Biochemist: The target is NrdI from Lactococcus lactis subsp. cremoris: MKLAYFSVTGQTRRFVSKTDLPNVEITPDDDLEMDEPFLLITPSYAEESPTVSKSIDVMDSVFDFMAYNDNYKHCRGIIGTGNRNFAGIYIFTAKEVSAKYQIPLLYDFEFNGTPADVAAVEKLAAQLDQGAKVTFKNPL

The starting binder is a nanobody, numbered sequentially rather than by an antibody scheme: QLQLVESGGGLVQAGGSMRLSCAASRNLIGYRMGWHRQAPGKQRELVAKIRSRRTDYADSVKGRFTISRDNTKNTVYLQMNSLKVEDTAVYYCAATYRVTDETYWGQGTQVTVSS

Co-folded model of the target and the binder:
């Protein structure tokens, strides 16, 4: 299972670098076609971002990526990253993408994740590779 | 509810410049912004759109028009240079919420380019 991820402050990139999974970083305004199954990892608001513009860039780029060439059809799940100090907006982008495309939100973690977060994501990837039937294709 | 109010339209001579403004009633985070225009007897057409750091323009206005946004003022702009008579139209601001694809429209502002 491949990880496709966005990183605003480098925290998500650091998390992914700790995994033993194939991965690709998605940059803003990049037209990347996904032709294989993947997990999406996205930050939400960059709660610690110095500007609103960075937050807008991430949210727009996530939606643009998912729509591009129907990439959302290859997404098997969404993983949200954020900072729980922002309570009601914690992992909001991941929640919005999950709602729009009817793709399950499978996991969440803060900043660059703990070893337990890395192990959890690697376990999810392995379960999905083994053909575990996830019902996210027919959520509603 | 998102409300959009355009301003800055009026009469201008061909070759002149004009800047349109679109003031929003609330924060524009999550909204993709655009300008459309409708000339008499014609269909409304996209002029320019802006999302994140990407801008797209109709071929007829490329190199002459520039869309920009100021999120601290909840405002979107259209800078129009080298205006032509065929640019005469009512110009509309549009905002589309990316989660729902709902589109909100302003009332429009008239731009008239005289030769």

Where do they meet?

Structural biologist: On a largely helical, acidic surface. The binder's CDR1 reaches target I56 and D64, CDR2 faces a cluster of aspartates, and CDR3 covers target M59, D60, F63, E96 and K100. Every structure and binding outcome here comes from computation, not experiment.

Biochemist: With that as our baseline, is binding preserved, improved or reduced following R32K?

Structural biologist: Preserved, in the prediction. This CDR1 arginine forms a salt bridge with target D64. Lysine keeps the charge, but the pose is too uncertain to say whether the bridge survives.

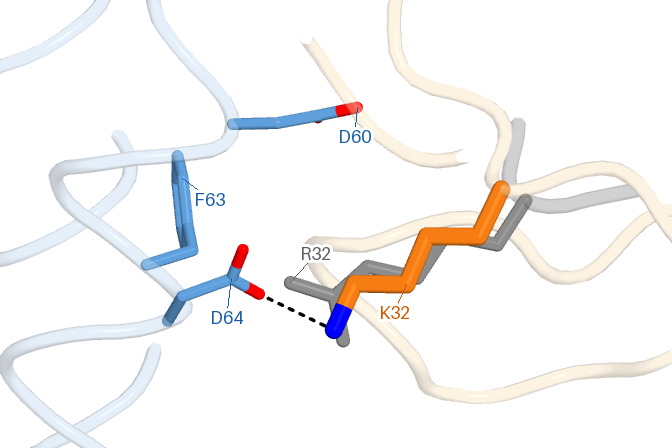
R32K near target D60, F63 and D64, with the old side chain gray, the new one orange and target residues blue. Throughout, dashed lines are the polar contacts of just the one model drawn; the description keeps to bonds found in a majority of the models.

Biochemist: If L28W goes into the binder, is the complex more or less stable?

Structural biologist: Less stable, as modelled. The CDR1 leucine has no consistent partner, and the tryptophan design cannot be placed reliably, so contacts offer no explanation.

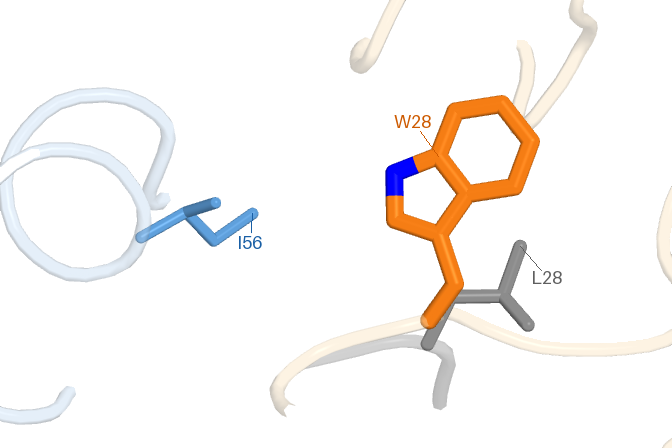
L28W near target I56.

Biochemist: How does Y97R alter recognition of the target?

Structural biologist: Predicted recognition worsens. This CDR3 tyrosine hydrogen-bonds to target E96. Arginine could in principle pair with that glutamate, but no dependable pose emerges.

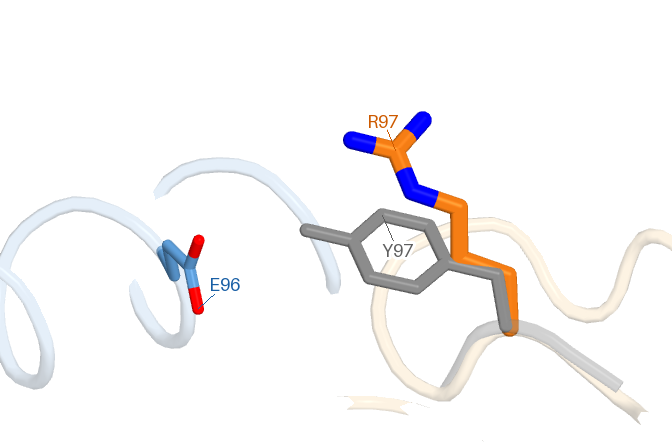
Y97R near target E96.

Biochemist: What does S52R+Y97N do to the strength of the complex?

Structural biologist: It is predicted to weaken it. Binder S52, in CDR2, rests against target D60 with a backbone hydrogen bond, while binder Y97 engages target E96. The new pose is uncertain, and neither change can be blamed alone.

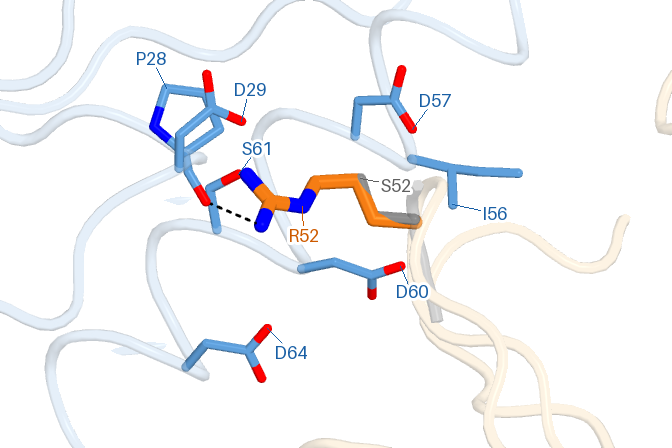
S52R amid target residues including D57, D60 and S61.

Biochemist: Compared with the baseline, does L28W+R98Y improve binding?

Structural biologist: Yes, predicted binding improves greatly, and this design becomes the baseline. Binder W28 now lies against target I56. In CDR3, Y98 trades arginine's salt bridge with target D60 for a hydrogen bond, keeping the packing on target M59, D60 and F63 and the backbone bond to K100. Binder R32 loses its bridge. Aromatic rings plausibly suit these hydrophobic patches, but L28W alone was unfavorable, so its effect seems to depend on its company.

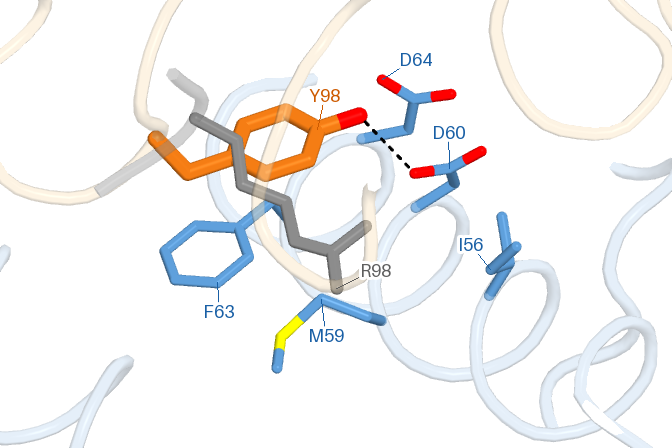
R98Y beside target M59, D60 and F63.

Biochemist: Should R53L go into affinity maturation?

Structural biologist: It is optional; computed binding seems unaffected, and the baseline stays. Either side chain at this CDR2 position leans on target D29, so leucine apparently does the same job here.

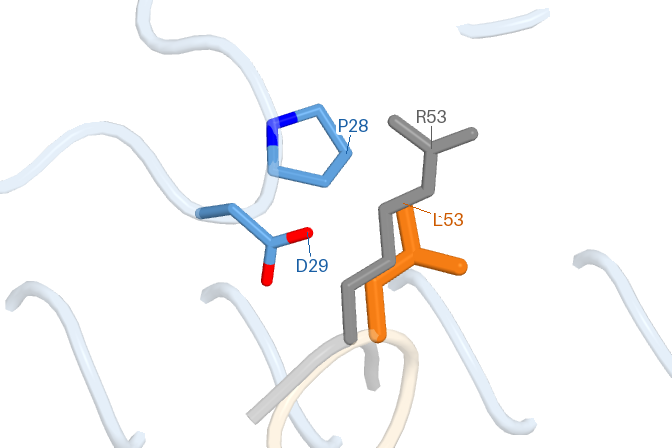
R53L near target P28 and D29.

Biochemist: Does I29L preserve, improve or reduce binding?

Structural biologist: It improves predicted binding and is carried forward. This CDR1 residue keeps target S55, I56 and M59 but exchanges V52 for F92, and framework N71 gains a hydrogen bond to target D57. Leucine branches farther from the backbone, which may fit this hydrophobic patch better.

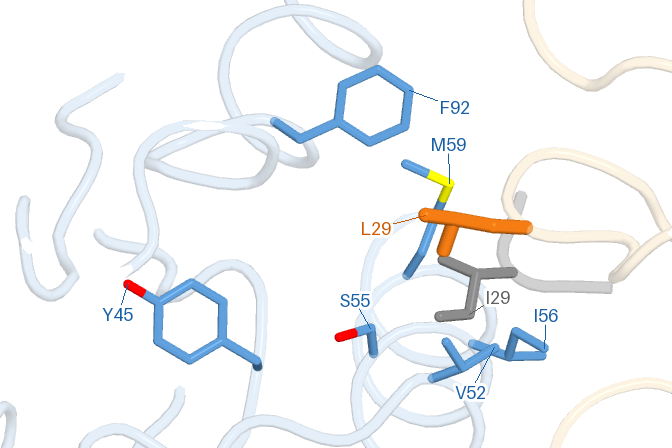
I29L among target V52, S55, I56, M59 and F92.

Biochemist: With R54H, would the complex be more or less stable?

Structural biologist: Less stable, by prediction. This CDR2 arginine bridges to both target D31 and D64, whereas histidine only hydrogen-bonds to the backbone of target P28. A shorter, mostly neutral side chain probably cannot serve both acids.

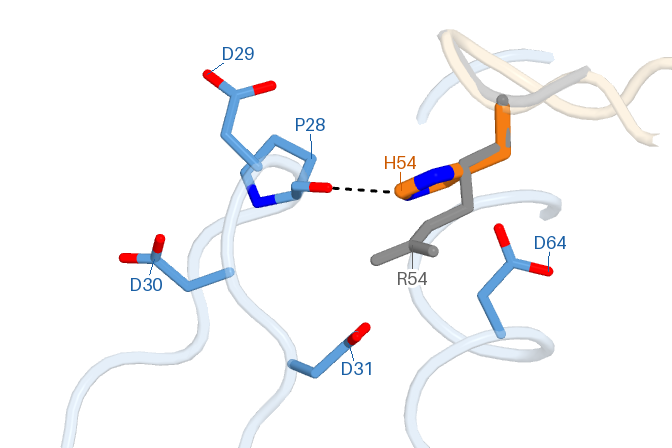
R54H with target P28, D31 and D64.

Biochemist: How does R53G affect recognition?

Structural biologist: Modelled recognition is unchanged, so arginine stays. Glycine gives up the packing and salt bridge that arginine now makes with target D29. However, binder R54 gains hydrogen bonds to the backbone of target P28 and D30, which may compensate.

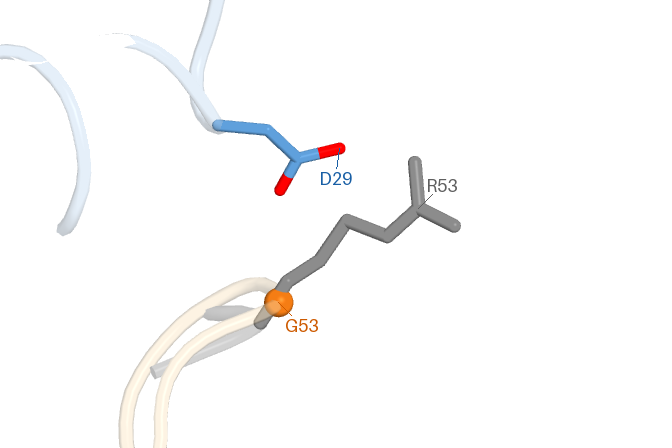
R53G beside target D29.

Biochemist: What does D101E do to the strength of the complex?

Structural biologist: Nothing notable is predicted, and it is not kept. Both acids form a salt bridge from CDR3 to target K100, suggesting that charge matters more than length here.

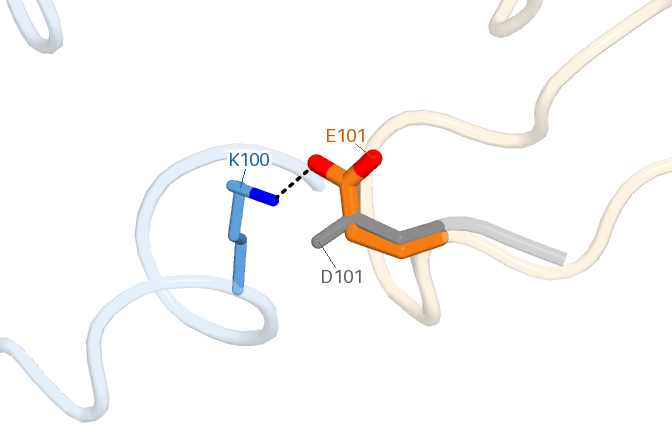
D101E beside target K100.

Biochemist: Against the present baseline, does Y97R improve binding?

Structural biologist: Yes, predicted binding improves, giving a new baseline. The hydrogen bond to target E96 becomes a salt bridge. The same change hurt the starting design; perhaps the intervening changes hold CDR3 where the charges can pair.

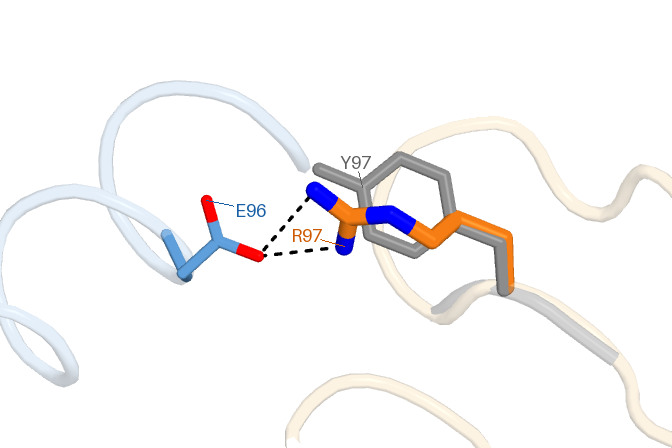
Y97R facing target E96.

Biochemist: Should N27W+V99R go into affinity maturation?

Structural biologist: No; it seems to undermine predicted binding severely. Binder N27, in CDR1, touches target V52, and binder V99, in CDR3, sits against target E96 and A99. The larger replacements leave no trustworthy pose. Crowding is possible, but their effects cannot be separated.

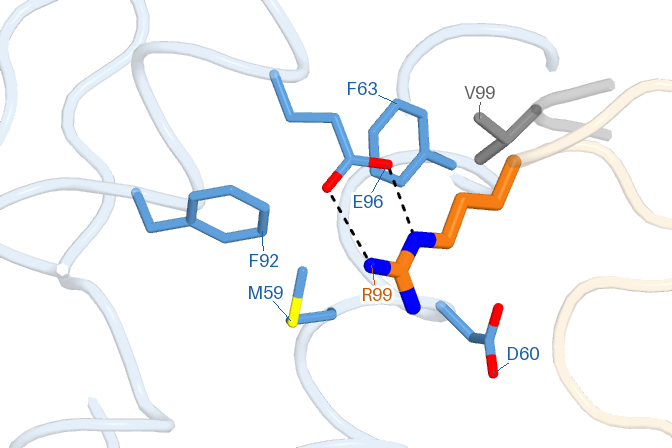
V99R near target F63, F92 and E96, with the old binder laid onto the new pose.

Biochemist: Is binding preserved, improved or reduced following Y98W?

Structural biologist: Preserved, as computed, so tyrosine remains. Tryptophan also covers target M59 and F63 and hydrogen-bonds to D60, although binder R54 loses its bridge to target D64. Either aromatic hydrogen-bond donor seems suitable.

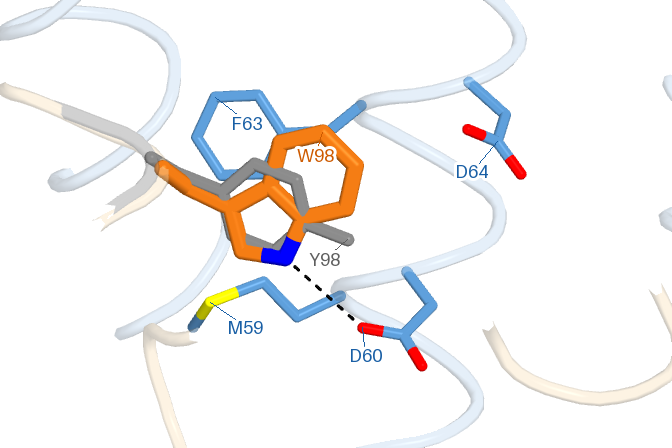
Y98W against target M59, D60, F63 and D64.

Biochemist: If W28L restores the original leucine, is the complex more or less stable?

Structural biologist: Far less stable in the model. Leucine hardly reaches target I56, and binder R53 and R54 lose bridges to target D29 and D64, respectively. This isolates tryptophan's contribution in this baseline: its broad ring may steady the pose well beyond CDR1.

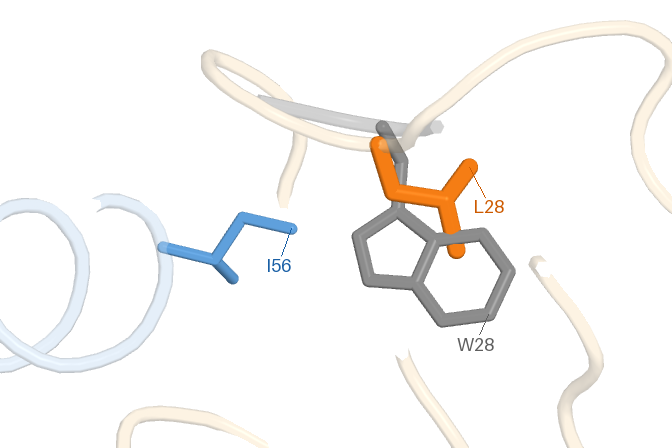
W28L beside target I56.

Biochemist: How does R53L alter recognition on this baseline?

Structural biologist: Predicted recognition worsens sharply. The salt bridge to target D29 disappears, leucine settles on target P28 and I56, and the pose shifts, with binder W28 leaving I56. When this change was neutral, arginine had no such bridge to lose, which may partly explain the difference.

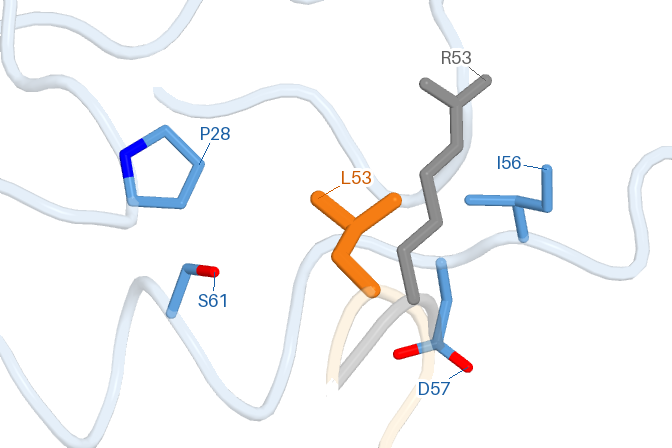
R53L near target P28 and I56, with the old binder laid onto the new pose.

Biochemist: What does S52Y do to the strength of the complex?

Structural biologist: It is predicted to strengthen it, and joins the baseline. Tyrosine retains the backbone hydrogen bond to target D60 and extends the packing from D57 alone to target P28, D57 and D60. The ring probably fills space that serine leaves open.

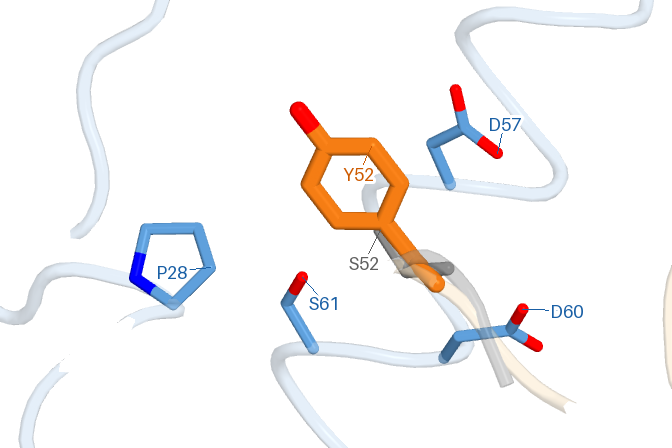
S52Y among target P28, D57, D60 and S61.

Biochemist: Does the R97T design bind better than the baseline?

Structural biologist: No, computed binding probably declines. The salt bridge to target E96 goes, and threonine, short and uncharged, finds no lasting contact in its place.

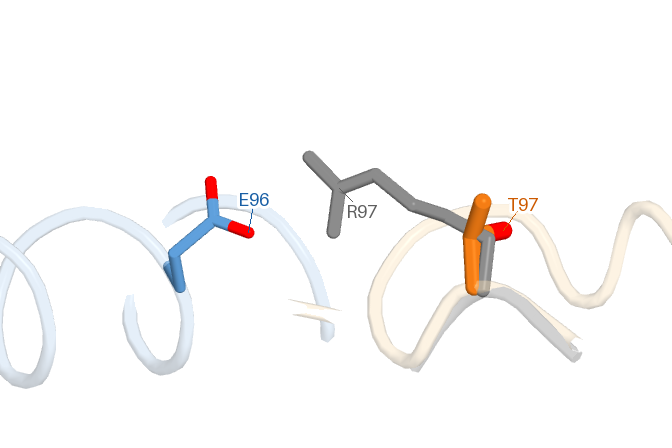
R97T near target E96.

Biochemist: Should Y98V go into affinity maturation?

Structural biologist: No; it is expected to undermine binding. Valine keeps target F63 and the backbone bond to target K100, but loses M59 and D60. Binder R32 regains its bridge to target D64, apparently too little to replace the ring's coverage and hydrogen bond.

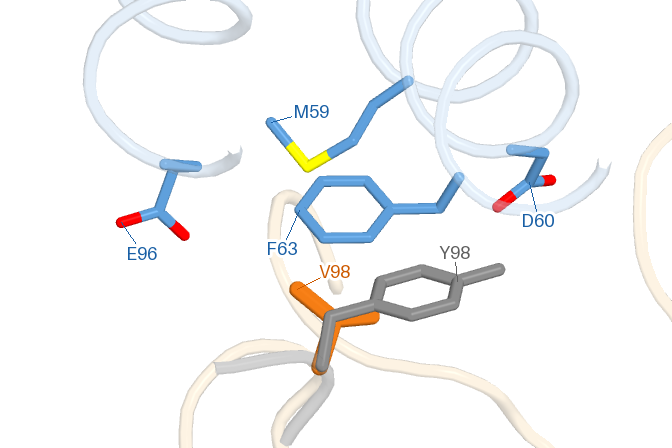
Y98V near target M59, D60, F63 and E96.

Biochemist: On this baseline, does R53G preserve, improve or reduce binding?

Structural biologist: It reduces predicted binding. Glycine again forfeits the packing and bridge with target D29, but now binder R54 loses its bond to the backbone of target P28 instead of gaining one. The earlier compensation seems to be missing.

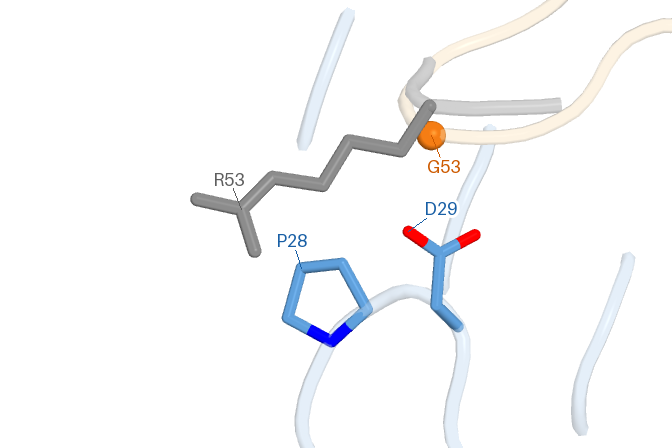
R53G near target P28 and D29.

Biochemist: Which design is best overall?

Structural biologist: L28W+I29L+S52Y+Y97R+R98Y, which has a confidently modelled interface and is predicted to bind far better than the start: QLQLVESGGGLVQAGGSMRLSCAASRNWLGYRMGWHRQAPGKQRELVAKIRYRRTDYADSVKGRFTISRDNTKNTVYLQMNSLKVEDTAVYYCAATRYVTDETYWGQGTQVTVSS

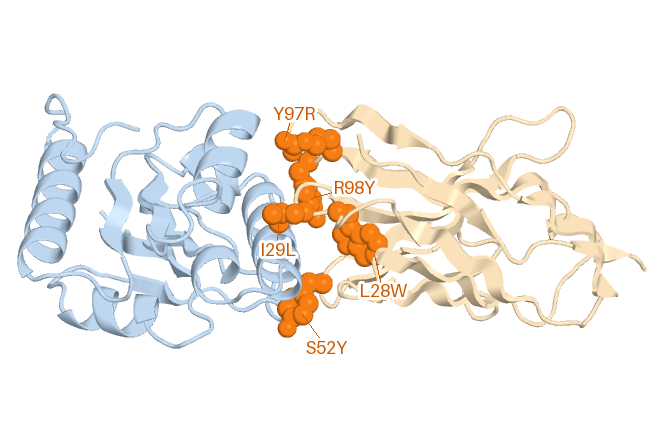
The final complex, with the target pale blue, the binder pale orange and side chains that differ from the start as orange spheres.

Biochemist: So what does this target want from a binder?

Structural biologist: The predictions favor hydrophobic packing surrounded by complementary charges. For packing, that means binder W28 on target I56, binder L29 reaching target M59 and F92, and binder Y52 over target P28, D57 and D60. Binder position 98 takes tyrosine or tryptophan, covering target M59 and F63 while hydrogen-bonding to D60.

For charge, they favor arginines at binder 53, 54 and 97, facing target D29, the D31 and D64 pair, and E96, respectively. Either acid serves at binder 101, opposite target K100.

They disfavor shrinking the binder's aromatics at 28 and 98, removing those arginines, or enlarging 27 and 99 together. Context matters too: changes at binder 28, 53 and 97 fare differently on different baselines, so a verdict deserves rechecking once the rest of the interface changes.